The target, a ribbon-helix-helix domain-containing protein from Pseudomonadota: MDNLYFDNPTSHYLPIQKSIRIQGHVTSISLEKLFWDLLDQIAESQGVKRNQFIASLYIEALNHHGDVKNFTSLLRSACVQHILSKENG

The starting design, a 90-residue minibinder: SRTVKDFVRVILELADVYSDDEFAELAGQIAVWMARKLGITFSEKIKKIIKANIKKNKPEVMAALRKYADGDEGDEVAVERLVVRIALRQ

The predicted pose of the binder on its target:
Amino acid sequence: MDNLYFDNPTSHYLPIQKSIRIQGHVTSISLEKLFWDLLDQIAESQGVKRNQFIASLYIEALNHHGDVKNFTSLLRSACVQHILSKENG
Amino acid sequence: SRTVKDFVRVILELADVYSDDEFAELAGQIAVWMARKLGITFSEKIKKIIKANIKKNKPEVMAALRKYADGDEGDEVAVERLVVRIALRQ
Repeated sequence: MDNLYFDNPTSHYLPIQKSIRIQGHVTSISLEKLFWDLLDQIAESQGVKRNQFIASLYIEALNHHGDVKNFTSLLRSACVQHILSKENG
Repeated sequence: SRTVKDFVRVILELADVYSDDEFAELAGQIAVWMARKLGITFSEKIKKIIKANIKKNKPEVMAALRKYADGDEGDEVAVERLVVRIALRQ
């Protein structure tokens, strides 16, 4: 049963790890491909590079909350807000 | 929408990897969006209550979101009402 077929494109669920420099430190972030694609779209809409957008979110979270717990969750939340804002729900 | 349905499927496939807090945050945003389509706007206080209720009722919320993602256009409003109803239940 280890090789069950799924109807959804598996590339969307594939975790991709990227190293990103934030405030002089290299941070490793693992997100599913769909979320990386969405972060690219958000950054493009704001006229910045993806890694710049990600770093700005990290700094904003530090300033607002005093720490950054579960940064991948914050990134996924930003992606959800982006999708939903475009769908006229 | 097909885009939102595809995104809901991703969230459901990864729900066991996510913490309950992360699931509630993402599912809560979807529930609020569905409510807005139905003409209901929530205060920030109510949005926090919705997230807490989603954590409490996670299996029911997941089942309703699965029905939304797998359903066709004819059932969409009824399923959206169901998601919102569960999200408001204490």

The site on the target was largely helical. It combined a hydrophobic surface (L34, F35, L38, V80, I83 and L84) with polar and charged groups, among them E32, S73, R76, S77 and E87. The binder faced it with its first two helices and the loop between them. Binding was never measured, and all structures and effects described here came from computational prediction. Each variant was compared with the parent sequence, meaning the best design up to that point.

The replacement L26→A, in the binder's second helix, left predicted binding essentially unchanged. Leucine had rested against target R76, S77 and V80, whereas alanine only grazed V80. The leucine contacts therefore seemed to contribute little, and the parent sequence was retained.

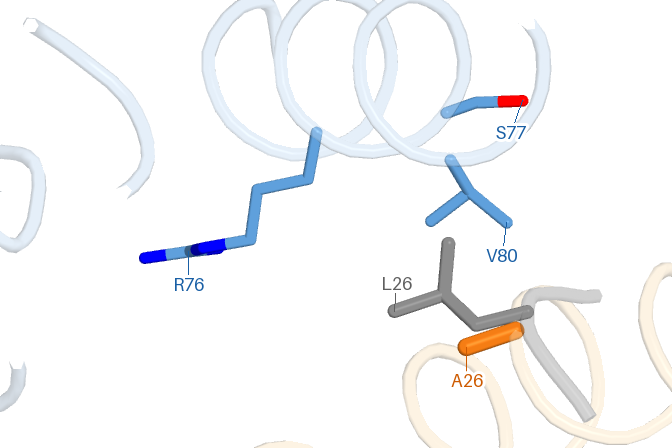
L26→A beside target R76, S77 and V80, with the old side chain in gray, the new one in orange and target residues in blue. Here and below, any dashes link polar atoms that lie close in one sampled model; the description keeps to bonds found in a majority of the models.

Farther along that helix, W33→L was predicted to diminish binding and was set aside. Tryptophan had covered target L84, E87 and G89, but the leucine could not be placed reliably. Loss of the broad indole surface was a plausible cause, though the uncertain structure could not confirm it.

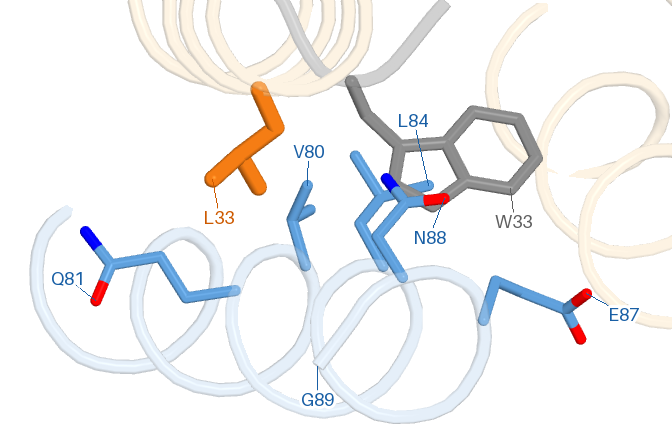
W33→L with target V80, Q81, L84, E87, N88 and G89.

With E13→S, in the first helix, predicted binding stayed about the same. Glutamate had lain against target Y13, which the shorter serine scarcely reached, suggesting a dispensable contact. The replacement was not kept.

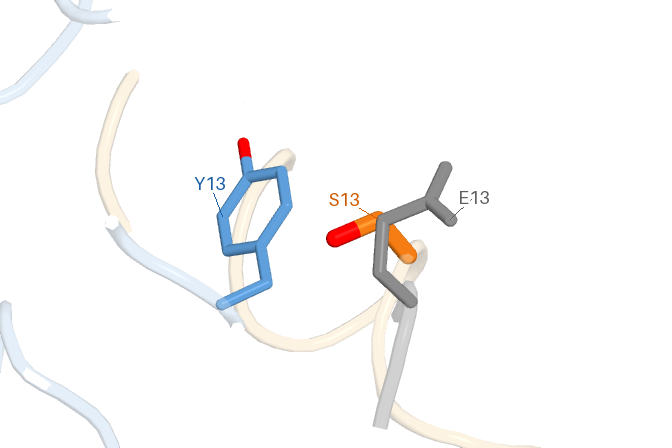
E13→S next to target Y13.

At the neighboring position, L14→R was predicted to boost binding greatly. Leucine had touched target E32 without offering a partner for its negative charge. Arginine preserved the contact, added a salt bridge to E32 and reached target P15. Nearby, binder V10 gained contacts with target H12 and E32, while binder F7 lost touch with target V80. Charge pairing was the likeliest source of the gain, and this variant became the parent sequence.

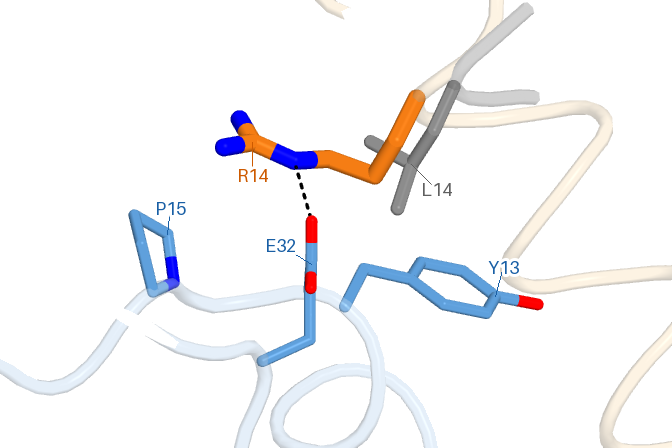
L14→R with target Y13, P15 and E32.

The replacement W33→I sharply reduced predicted binding and was rejected. In the parent sequence, tryptophan lay against target L84 and E87 and donated a hydrogen bond to the E87 backbone. Isoleucine, which has no side-chain donor, retained only L84. Other contacts shifted as well, including the loss of a hydrogen bond from binder Y18 to target R76. Together with the leucine variant, this suggested that a smaller aliphatic group could not stand in for the indole.

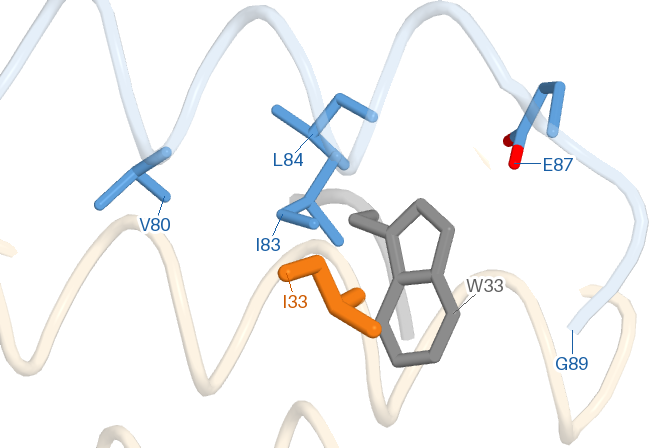
W33→I with target V80, I83, L84, E87 and G89.

In a binder loop, T41→K made no appreciable difference to predicted binding. Neither residue engaged the target consistently, so the added charge apparently had no partner there. Threonine stayed in place.

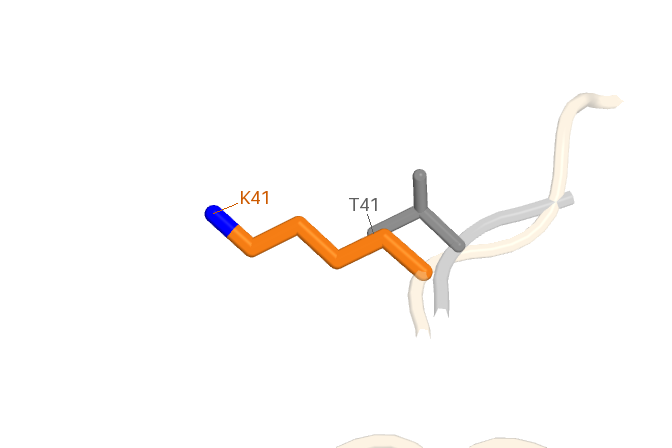
T41→K, with no target residue near enough to be drawn.

Near the binder's C terminus, R89→G improved predicted binding and was carried forward. Neither residue at this loop position made a lasting contact with the target. Elsewhere, binder E25 gained a hydrogen bond to target S77, and binder Q29 gained one to the backbone of the same serine. The effect may have been indirect, but the contacts did not show how it arose.

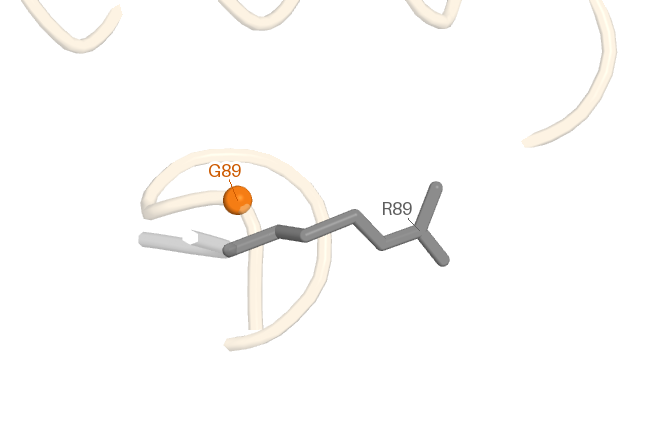
R89→G, with no target residue within drawing range.

The first-helix replacement F7→V was predicted to boost binding, and it entered the parent sequence. Phenylalanine had contacted target L34, F35, L38 and I83, whereas valine touched only L34. The contacts alone did not explain the improvement. One possibility was that the smaller hydrophobic side chain let the helix sit more comfortably on the target.

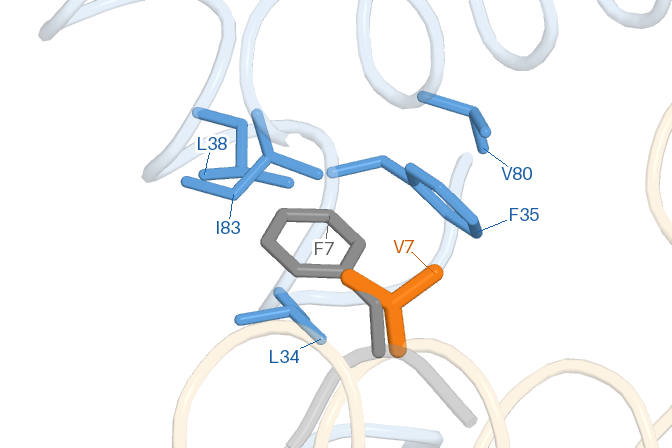
F7→V with target L34, F35, L38, V80 and I83.

Predicted binding was practically unaltered by E25→Q in the second helix. Both the carboxylate and the amide formed a hydrogen bond to target S77, so the negative charge appeared unnecessary for pairing with this neutral partner. The parent sequence kept glutamate.

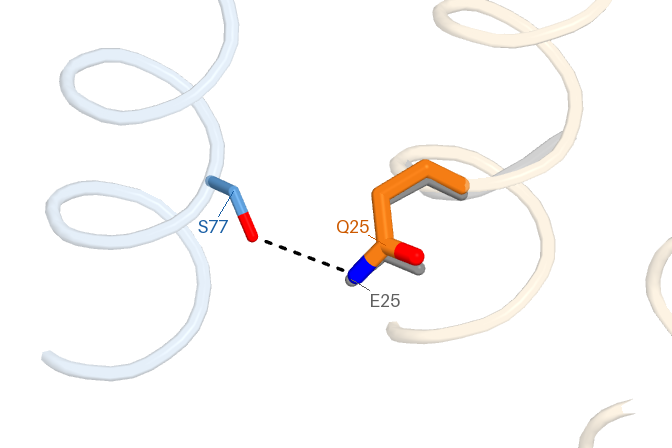
E25→Q beside target S77.

One residue along, L26→K reduced predicted binding and was discarded. Lysine remained against target R76 and S77 and formed hydrogen bonds to target S73 and S77, but gave up leucine's contact with V80. The hydrogen bonds from binder E25 to target S77 and from binder Q29 to the target Q81 backbone also disappeared. Because alanine had been tolerated, removal of leucine was an unlikely explanation by itself. More probably, lysine disturbed neighboring polar contacts or placed an unfavorable positive charge beside target R76.

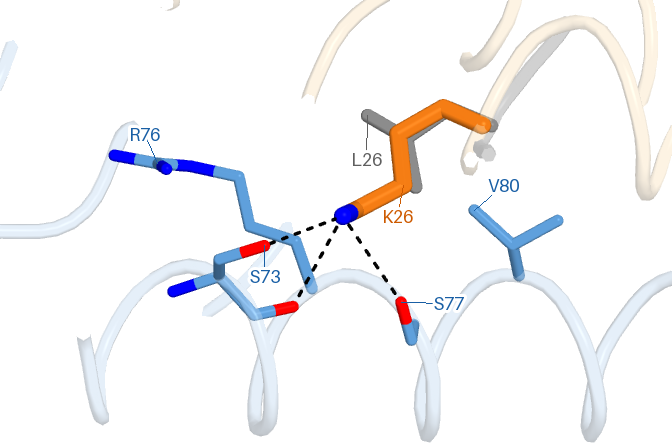
L26→K with target S73, R76, S77 and V80.

In the loop between the two helices, Y18→D was predicted to diminish binding. Tyrosine had nestled against target E32 and R76 and formed hydrogen bonds to both, while aspartate held no persistent contact. Although an acid might seem a good match for R76, it was probably too short and may have been repelled by E32. Some contacts formed elsewhere, but the binder's first helix lost others with target H12 and Y13. Tyrosine was retained.

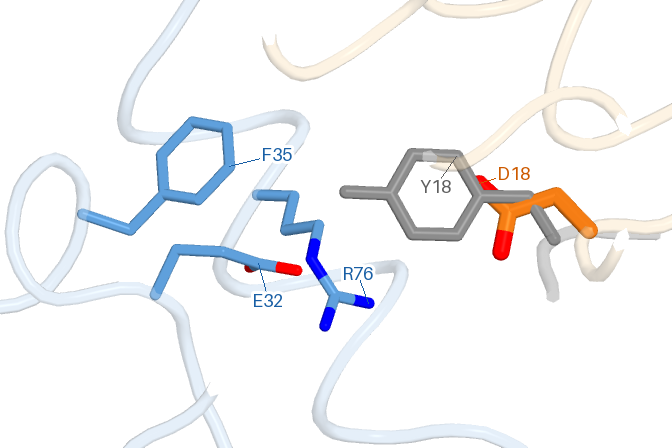
Y18→D with target E32, F35 and R76.

The second-helix variant E22→S showed about the same predicted binding as the parent sequence and was not adopted. Glutamate had touched target S73 and formed a salt bridge with target R76. Serine instead made hydrogen bonds to target N70 and S73, which may have compensated for the lost charge pair.

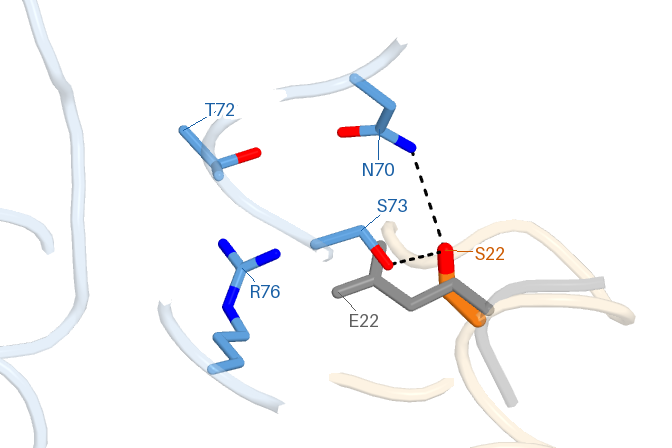
E22→S with target N70, T72, S73 and R76.

The reversion R14→L reduced predicted binding, so arginine remained. Leucine still touched target E32, but lacked the salt bridge and the contacts with target Y13 and P15. Arginine had also stood close to the like-charged target R76, yet its favorable interactions evidently outweighed any repulsion.

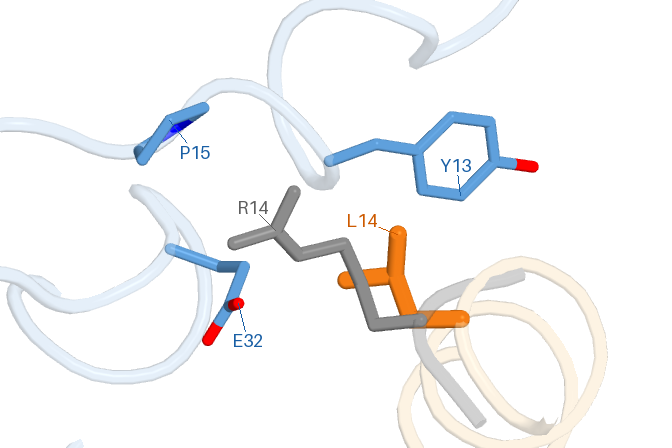
R14→L with target Y13, P15 and E32.

Near the start of the first helix, T3→S had little effect on predicted binding. Both side chains lay against target I83, implying that threonine's extra methyl group was not needed there. The parent sequence stood.

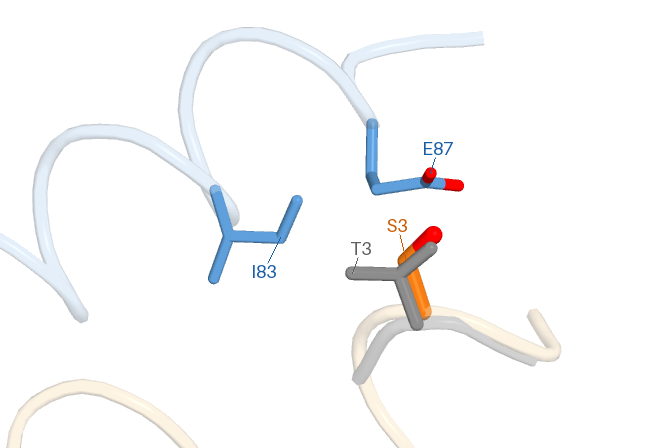
T3→S with target I83 and E87.

After the replacement Q29→M in the second helix, predicted binding was roughly unchanged. Glutamine had contacted target V80 and Q81, with hydrogen bonds to S77 and the Q81 backbone. Methionine lay against the same residues without those bonds, and binder E25 also lost its bond to target S77. Nonpolar packing may have offset the losses, but the variant was not carried forward.

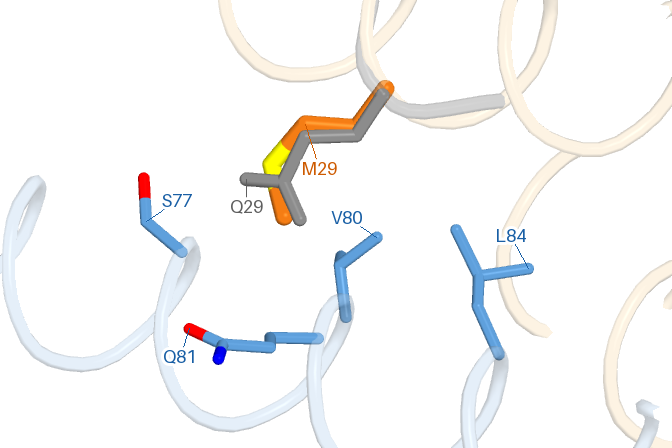
Q29→M with target S77, V80, Q81 and L84.

In the first helix, V10→L left predicted binding much as it was, and valine was kept. Valine had touched target H12, Y13, E32, L34 and F35, and leucine preserved all but H12. Binder D6, V7 and R14 lost contacts with target H12, L34 and Y13, respectively. The larger side chain thus seemed to be accommodated by small adjustments, with no net benefit.

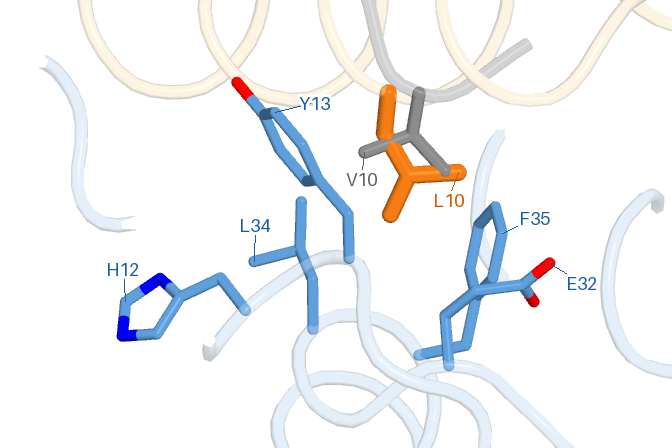
V10→L with target H12, Y13, E32, L34 and F35.

The best design overall was F7→V/L14→R/R89→G. Its interface was modelled with confidence, and its predicted binding was greatly improved over that of the starting design.

Its sequence was: SRTVKDVVRVILERADVYSDDEFAELAGQIAVWMARKLGITFSEKIKKIIKANIKKNKPEVMAALRKYADGDEGDEVAVERLVVRIALGQ

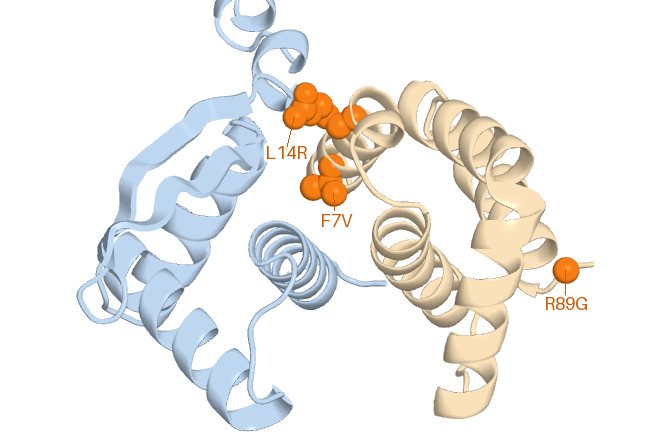
The whole final complex, with the target in pale blue, the binder in pale orange and the side chains that differ from the start (F7→V/L14→R/R89→G) as orange spheres.

Against this target, the predictions favored an interface carried by binder positions 14, 18 and 33. They preferred arginine at 14 to pair with target E32, tyrosine at 18 to span target E32 and R76, and tryptophan at 33 to cover target L84 and E87. Valine was favored over phenylalanine at binder position 7, facing target L34, and glycine over arginine at binder position 89, in both cases for uncertain reasons. Binder positions 3, 10, 13, 22, 25, 29 and 41 each tolerated the replacement tried, and position 26 accepted either leucine or alanine. The choices to avoid, according to the predictions, were leucine at 14, a short acid at 18, lysine at 26 beside target R76, and a smaller aliphatic side chain at 33.